# Mutating an antibody Fv against a molybdopterin converting factor subunit

The target is the small subunit of molybdopterin converting factor from Actinomycetes.

Target sequence: MAVVTVRYWAGAKRAAGVDHEMLAADTVGRLRAVLAERPALLQLSVVASFLVDGQRAHDTTALGDGAEVDVLPPFAGG

Starting Fv, with the heavy chain (HC) and light chain (LC) each numbered sequentially: VH: EVQLVQSGAEVKKPGSSVKVSCKASGGTFSRLAISWVRQAPGQGLEWMGVIDLLFDTINYAQKFQGRVTITADESTSTAYMELSSLRSEDTAVYYCARSHEKYFDPFALHYWGQGTLVTVSS VL: NFMLTQPHSVSESPGKTVTISCTRSSGDDIFGTVQWYQQRPGSAPTTVIYDDDERFSGVPDRFSGSIDSSSNSASLTISGLKTEDEADYYCQSGDFFLKVSVFGGGTKLTVL

Folding the sequences together gives this model.
Amino acid sequence: MAVVTVRYWAGAKRAAGVDHEMLAADTVGRLRAVLAERPALLQLSVVASFLVDGQRAHDTTALGDGAEVDVLPPFAGG
Amino acid sequence: EVQLVQSGAEVKKPGSSVKVSCKASGGTFSRLAISWVRQAPGQGLEWMGVIDLLFDTINYAQKFQGRVTITADESTSTAYMELSSLRSEDTAVYYCARSHEKYFDPFALHYWGQGTLVTVSS
Amino acid sequence: NFMLTQPHSVSESPGKTVTISCTRSSGDDIFGTVQWYQQRPGSAPTTVIYDDDERFSGVPDRFSGSIDSSSNSASLTISGLKTEDEADYYCQSGDFFLKVSVFGGGTKLTVL
Repeated sequence: MAVVTVRYWAGAKRAAGVDHEMLAADTVGRLRAVLAERPALLQLSVVASFLVDGQRAHDTTALGDGAEVDVLPPFAGG
Repeated sequence: EVQLVQSGAEVKKPGSSVKVSCKASGGTFSRLAISWVRQAPGQGLEWMGVIDLLFDTINYAQKFQGRVTITADESTSTAYMELSSLRSEDTAVYYCARSHEKYFDPFALHYWGQGTLVTVSS
Repeated sequence: NFMLTQPHSVSESPGKTVTISCTRSSGDDIFGTVQWYQQRPGSAPTTVIYDDDERFSGVPDRFSGSIDSSSNSASLTISGLKTEDEADYYCQSGDFFLKVSVFGGGTKLTVL
């Protein structure tokens, strides 16, 4: 299980209570599920878009140790 | 270093269309979100829509749905806003704006173009 | 589908503190942040506050932003008022579900 840095932007930062944190997930989809288990982040997890190391990501995108994941507003069309 | 330079003022007849350009410099154009905002004489700011080039999405305010088209040309680092079926009420200054490249919220309009006056009169 | 309501005008004396309110008409969008813009006559808007309370580059620290989520409102506070602060001020916020943004009606600040 990879340990990644998760960065929160805009109102996601308010919901998370921090601007970043370390979480364990091996895919973006697993990370989305981890976020969904926390009540404050549930709505975010449903609609969020993700960047992994600055690149657009999908739920199937793999996460390596030390990856940087940005949690973004829901403008993802892809 | 960051600049948004817009095309010049235009005078248009009712029923025609206008296309305003916004050339962006500073940052990587393919990662930008470019928003369009207008201001009628003596009135407040009105958000029209956004093109998000990082995520390849376009969203319009409901009021302009069907009349506004926002596009971009990556080869020239230029975004465009076209408003069709012009009426006198569309007389306004049209602004483009964008967020800072490292700030991932396209609604935060950190940098603004100089504005383009569009006058609709017969 | 929502509106942001601001007072039409506010005034205060130099050196004093003024607060401009911005109230969202309906809904609660926990992902929408509030931005504040300053506009002087004949000029494009400039950014004062983004992300609820972050000052944009070059903005003096006497400008501050705050959020009250329980009342769906935001405030721009300007302390130590100067005559150069006289301008129109707009709040703005988005809705991630509707994927749109809205400006408040604007507030004319007069420094007397």

All structures and binding effects here are predicted from computer models, not measured.

Step 1. The mutations are HC F55Y and T57I with LC F31D and F96R. In the starting design, our first reference, HC F55 lies against target residues including L51, L72 and F75, while HC T57 grazes F75. LC F31 meets target G11, Q43, L44 and V47, and LC F96 covers A10, P73 and P74. The predicted effect on binding is strongly unfavorable. No reliable pose emerges, but putting charges on two largely nonpolar patches is a plausible cause.

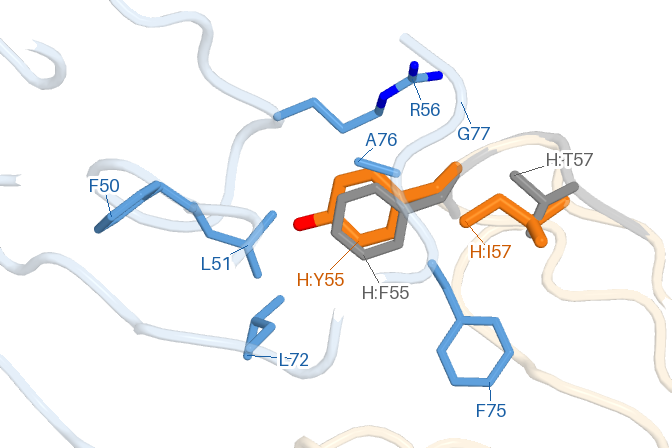
HC F55Y and T57I overlaid on the earlier pose near target L51, R56 and F75, with old side chains gray, new ones orange and target residues blue. In every panel, a dashed line is a polar contact in that particular model; the text goes by what most predictions agree on, which may be fewer bonds.

Step 2. HC D52E, D105Y and F107S come with LC I30W. HC D52 and F107 border target F75, HC D105 touches A10, and LC I30 contacts R14 and Q43. Predicted binding remains comparable, so the reference stays. In a shifted pose, HC E52 and S107 hydrogen-bond to the target's F75 backbone, while some packing on W9, L51 and D70 disappears. Gains and losses may cancel.

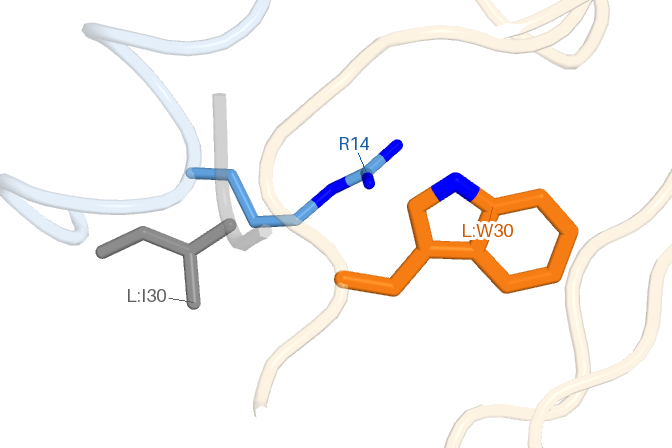
LC I30W beside target R14, with the old binder overlaid on the new pose.

Step 3. HC D52N, Y103D and F104H join LC G32A. HC D52 skims target F75, HC Y103 rests on W9, and HC F104 spans W9, L51, D70 and L72. The LC G32 backbone bonds to target R14. Predicted affinity exceeds that of the reference, and all four mutations carry forward. HC D103 and H104 touch less of the target, but LC I30, F31 and F97 gain packing on L44, A12 and P74, respectively. A better-seated light chain may explain the gain, though no single mutation can take credit.

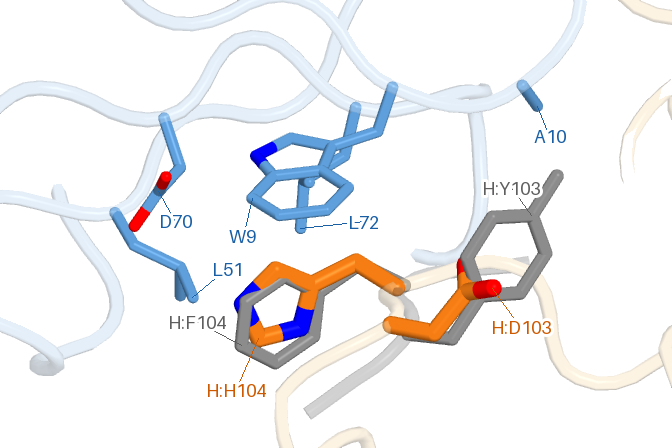
HC F104H and Y103D near target W9, L51, D70 and L72.

Step 4. HC L54Y accompanies LC D52N, F97V and K99P. HC L54 touches target L51, LC D52 forms a salt bridge with R14, LC F97 covers V47 and P74, and LC K99 bonds to the P74 backbone. The variant is a weaker predicted binder than the reference and is dropped. HC Y54 adds a hydrogen bond to target G54, but all three LC positions largely let go. Losing the charge opposite R14 probably contributes.

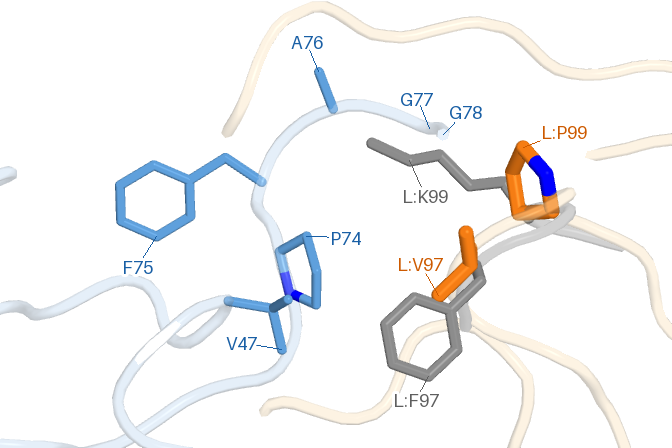
LC K99P and F97V near target V47, P74 and F75.

Step 5. HC K102I is paired with LC F31M. The lysine only brushes target W9, whereas the phenylalanine sits among A12, L44, V47, P73 and P74 and shares a backbone hydrogen bond with G11. The pair is predicted to underperform the reference. Methionine keeps L44 and the prolines but loses the rest, suggesting that a flexible chain fills this pocket less well than a flat ring.

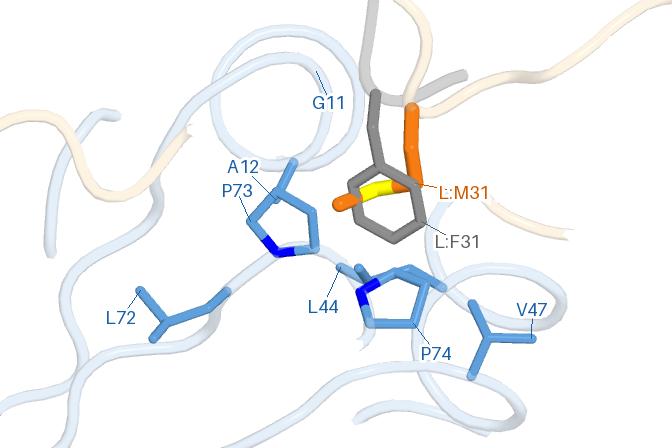
LC F31M among target G11, A12, L44, V47 and P73.

Step 6. HC F55L comes with LC F31I, D52N and E54D. HC F55 lies against target S49, R56, L72 and F75. LC F31 fills its pocket, LC D52 pairs with target R14, and LC E54 grazes K13. The computed verdict is strongly unfavorable. HC L55 retains most contacts, but LC I31 reaches only G11, the salt bridge vanishes, and LC I30 loses its hold. The light-chain losses are the likely cause.

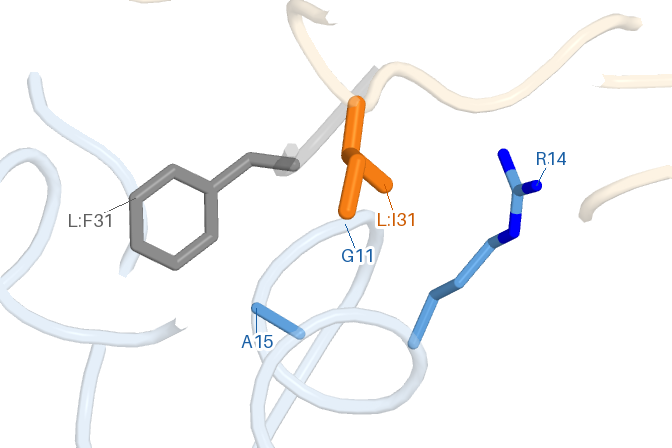
LC F31I near target G11, R14 and A15, with the old binder overlaid on the new pose.

Step 7. The mutations are HC T57S, at a residue skimming target F75 and G77, and LC T33W, at one resting on A10. Predicted binding deteriorates sharply. The serine meets target A76 and the tryptophan adds P73, but LC I30 and F31 lose their backbone bonds to R14 and G11. The large ring probably displaces its own loop.

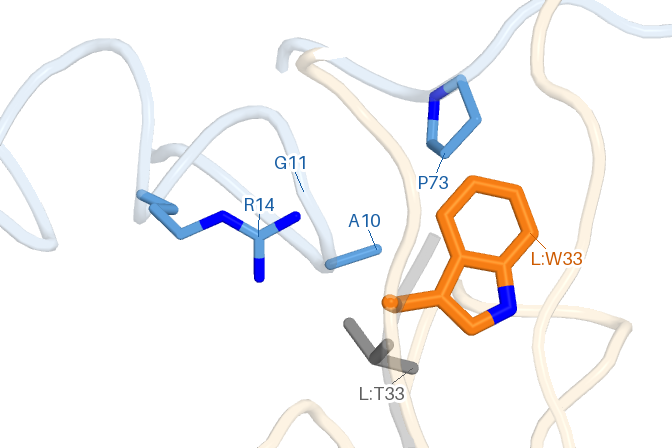
LC T33W near target A10, G11, R14 and P73.

Step 8. HC H100D joins LC E54K, K99P and S101A. LC E54 brushes target K13 and LC K99 bonds to the P74 backbone, while the other two make no lasting contact. Modelled affinity exceeds that of the reference, which this variant replaces. LC P99 now lies against target F75 and LC I30 gains A15, although LC K54 puts a like charge near K13. The new packing may outweigh that repulsion, but the contacts offer only a partial explanation.

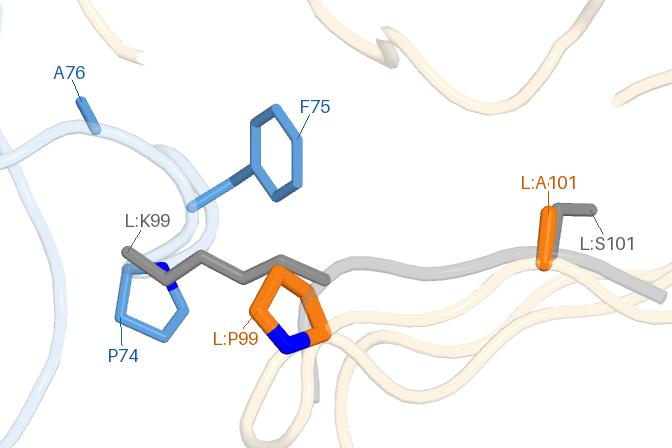
LC K99P and S101A near target P74, F75 and A76.

Step 9. HC H104R and P106G accompany LC F31Y and T33P. HC H104 touches target W9 and L72, HC P106 meets F75, LC F31 occupies its pocket, and LC T33 rests on A10. The variant is a much weaker predicted binder. The pose shifts, and although HC R104 forms a salt bridge with target D70, LC Y31 bonds to the A40 backbone and gives up most pocket contacts. Its hydroxyl may suit the pocket poorly, and the proline changes may reshape both loops.

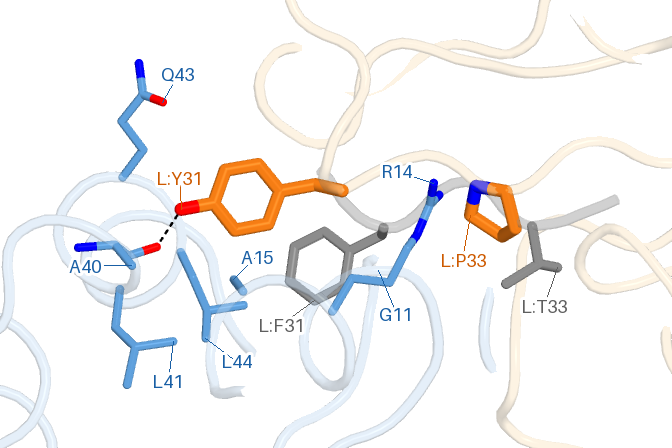
LC F31Y and T33P near target G11, R14, A40 and L44.

Step 10. HC D56G and P106Y come with LC F31Y and A32G. HC D56 grazes target R56, HC P106 meets F75, LC F31 sits in its pocket, and the LC A32 backbone bonds to R14. The set is expected to underperform the reference. The pose moves, leaving both tyrosines with only glancing contacts. This again suggests that tyrosine fits the pocket badly, though the mutation is not tested alone.

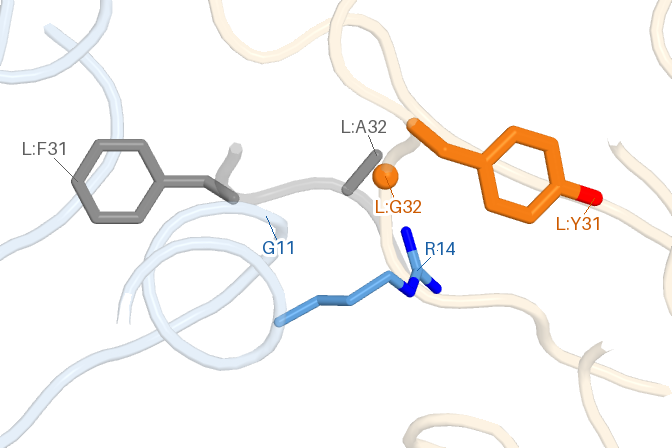
LC F31Y and A32G near target G11 and R14, with the old binder overlaid on the new pose.

Step 11. HC N59M and H104Y join LC D29W and P99N. HC H104 contacts target W9 and L72, LC P99 rests on F75, and HC N59 and LC D29 skim F75 and R14, respectively. The prediction is strongly unfavorable. HC Y104 adds target L51 and D70, and the LC W29 backbone bonds to R14. However, LC I30 loses R14, A15 and Q43, and LC N99 leaves F75, which probably costs more.

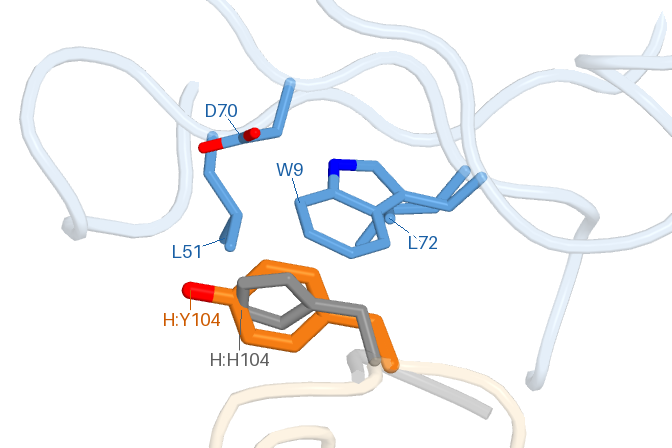
HC H104Y near target W9, L51, D70 and L72.

Step 12. HC F55L, P106N and F107V accompany LC D51R. HC F55 touches target L51, R56, L72 and A76, HC P106 and F107 meet F75, and LC D51 pairs with K13. Modelled binding deteriorates. In a shifted pose, HC L55 moves to target P73, F75 and A76, HC N106 and V107 release F75, and LC R51 turns to W9. Lost nonpolar packing and the broken salt bridge could both contribute.

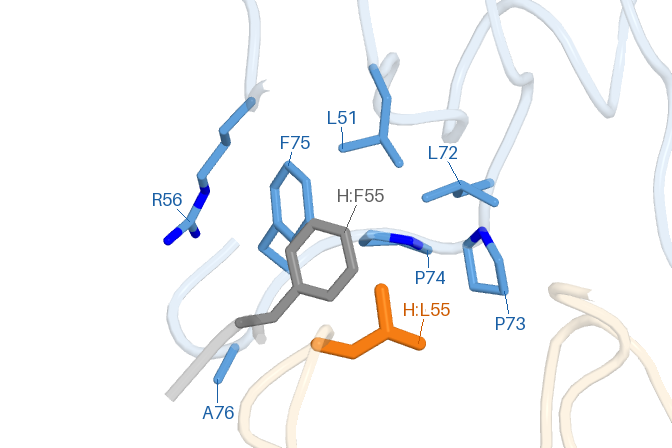
HC F55L near target L51, R56, P73, F75 and A76.

Step 13. HC I58Y is paired with LC F97S. The isoleucine has no stable target contact, while the phenylalanine covers V47 and P74. Predicted affinity exceeds that of the reference, and both mutations are kept. HC Y58 lies against the target's terminal G78 and shares a backbone hydrogen bond with it, while LC S97 disengages. The new anchor seems to be worth more than the lost packing.

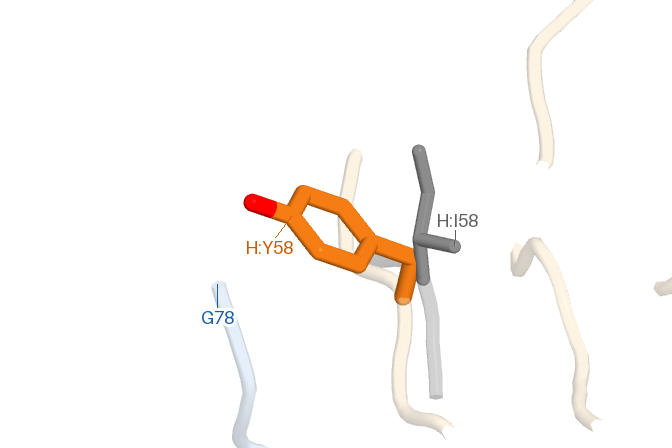
HC I58Y beside target G78.

Step 14. HC Y58F, H104G and P106H come with LC F96I. HC Y58 holds target G78, HC H104 touches W9 and L72, HC P106 meets F75, and LC F96 spans P73 to F75. The variant is predicted to be a far weaker binder. HC H106 keeps target F75, but LC I96 loses it, HC F58 lacks the G78 hydrogen bond, and HC G104 makes little contact. These losses probably add up.

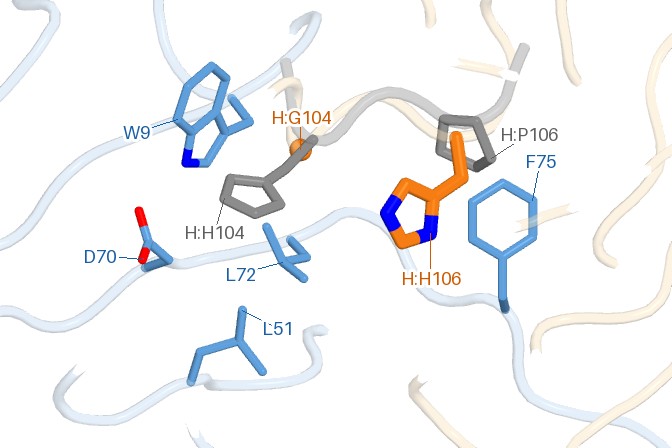
HC H104G and P106H near target W9, L72 and F75.

Step 15. HC N52Y, D56E and D103V join LC F96K. HC N52 rests on target F75, HC D56 skims R56 and G78, HC D103 brushes W9, and LC F96 covers P73 to F75. In the model, the set falls far behind the reference. HC Y52 keeps target F75 and HC V103 gains W9, but LC K96 trades its packing for a backbone bond to A76, and LC I30 and F31 shed contacts. Lysine is probably a poor substitute for a ring on this nonpolar stretch.

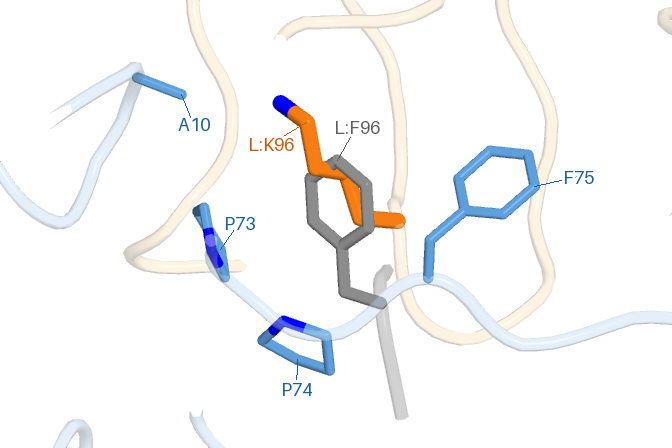
LC F96K near target A10, P73, P74 and F75.

Step 16. HC R31F, H104F and P106N accompany LC F31W. HC R31 bonds to the target's G54 backbone, HC H104 touches W9 and L72, HC P106 meets F75, and LC F31 fills its pocket. The predicted effect is strongly unfavorable. LC W31 preserves most pocket contacts and HC F104 adds target L51 and D70, but HC F31 and N106 detach. Losing the G54 bond and F75 packing may explain the drop.

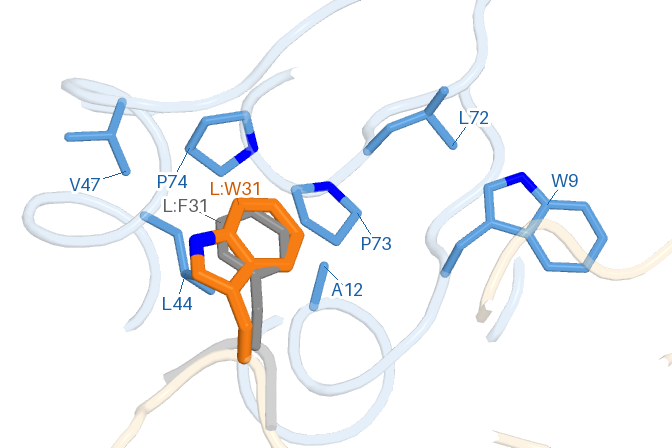
LC F31W among target A12, L44, V47, L72 and P73.

The best design comes from step 13 and is predicted to bind far better than the start. It carries HC D52N, I58Y, H100D, Y103D and F104H, plus LC G32A, E54K, F97S, K99P and S101A.

Final sequence: VH: EVQLVQSGAEVKKPGSSVKVSCKASGGTFSRLAISWVRQAPGQGLEWMGVINLLFDTYNYAQKFQGRVTITADESTSTAYMELSSLRSEDTAVYYCARSDEKDHDPFALHYWGQGTLVTVSS VL: NFMLTQPHSVSESPGKTVTISCTRSSGDDIFATVQWYQQRPGSAPTTVIYDDDKRFSGVPDRFSGSIDSSSNSASLTISGLKTEDEADYYCQSGDFSLPVAVFGGGTKLTVL

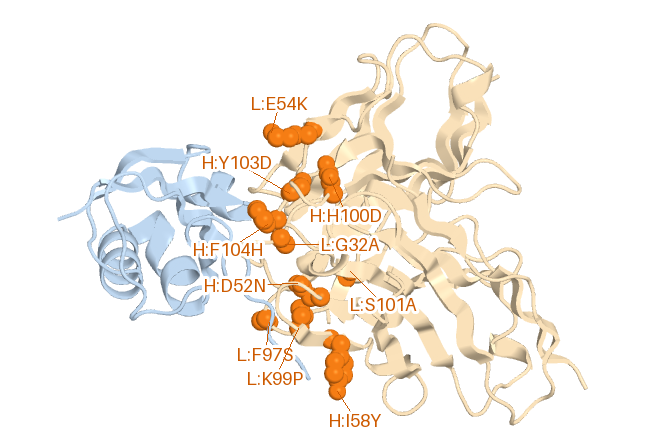
The final complex, with the target pale blue, the binder pale orange and side chains that differ from the start as orange spheres.

What does this target want? Because the mutations come in groups, each preference is an inference. The predictions favor phenylalanine at LC 31, in the pocket lined by target A12, L44, V47 and L72 to P74; every variant replacing it fares worse. Nearby, they favor acids at LC 51 and 52 facing target K13 and R14, and a loop that keeps its backbone bonds to G11 and R14.

Around target F75, the models favor nonpolar rings: LC F96 and P99, and HC P106 and F107. HC F55 supplies aromatic packing on target L72, HC H104 offers a compact ring against W9, and HC R31 and Y58 bond to the target backbone at G54 and G78.

The predictions argue against charges at LC 31 or 96, bulk at LC 33 and replacing HC P106. Extra contacts from a larger residue at HC 104 do not rescue variants that give up these anchors.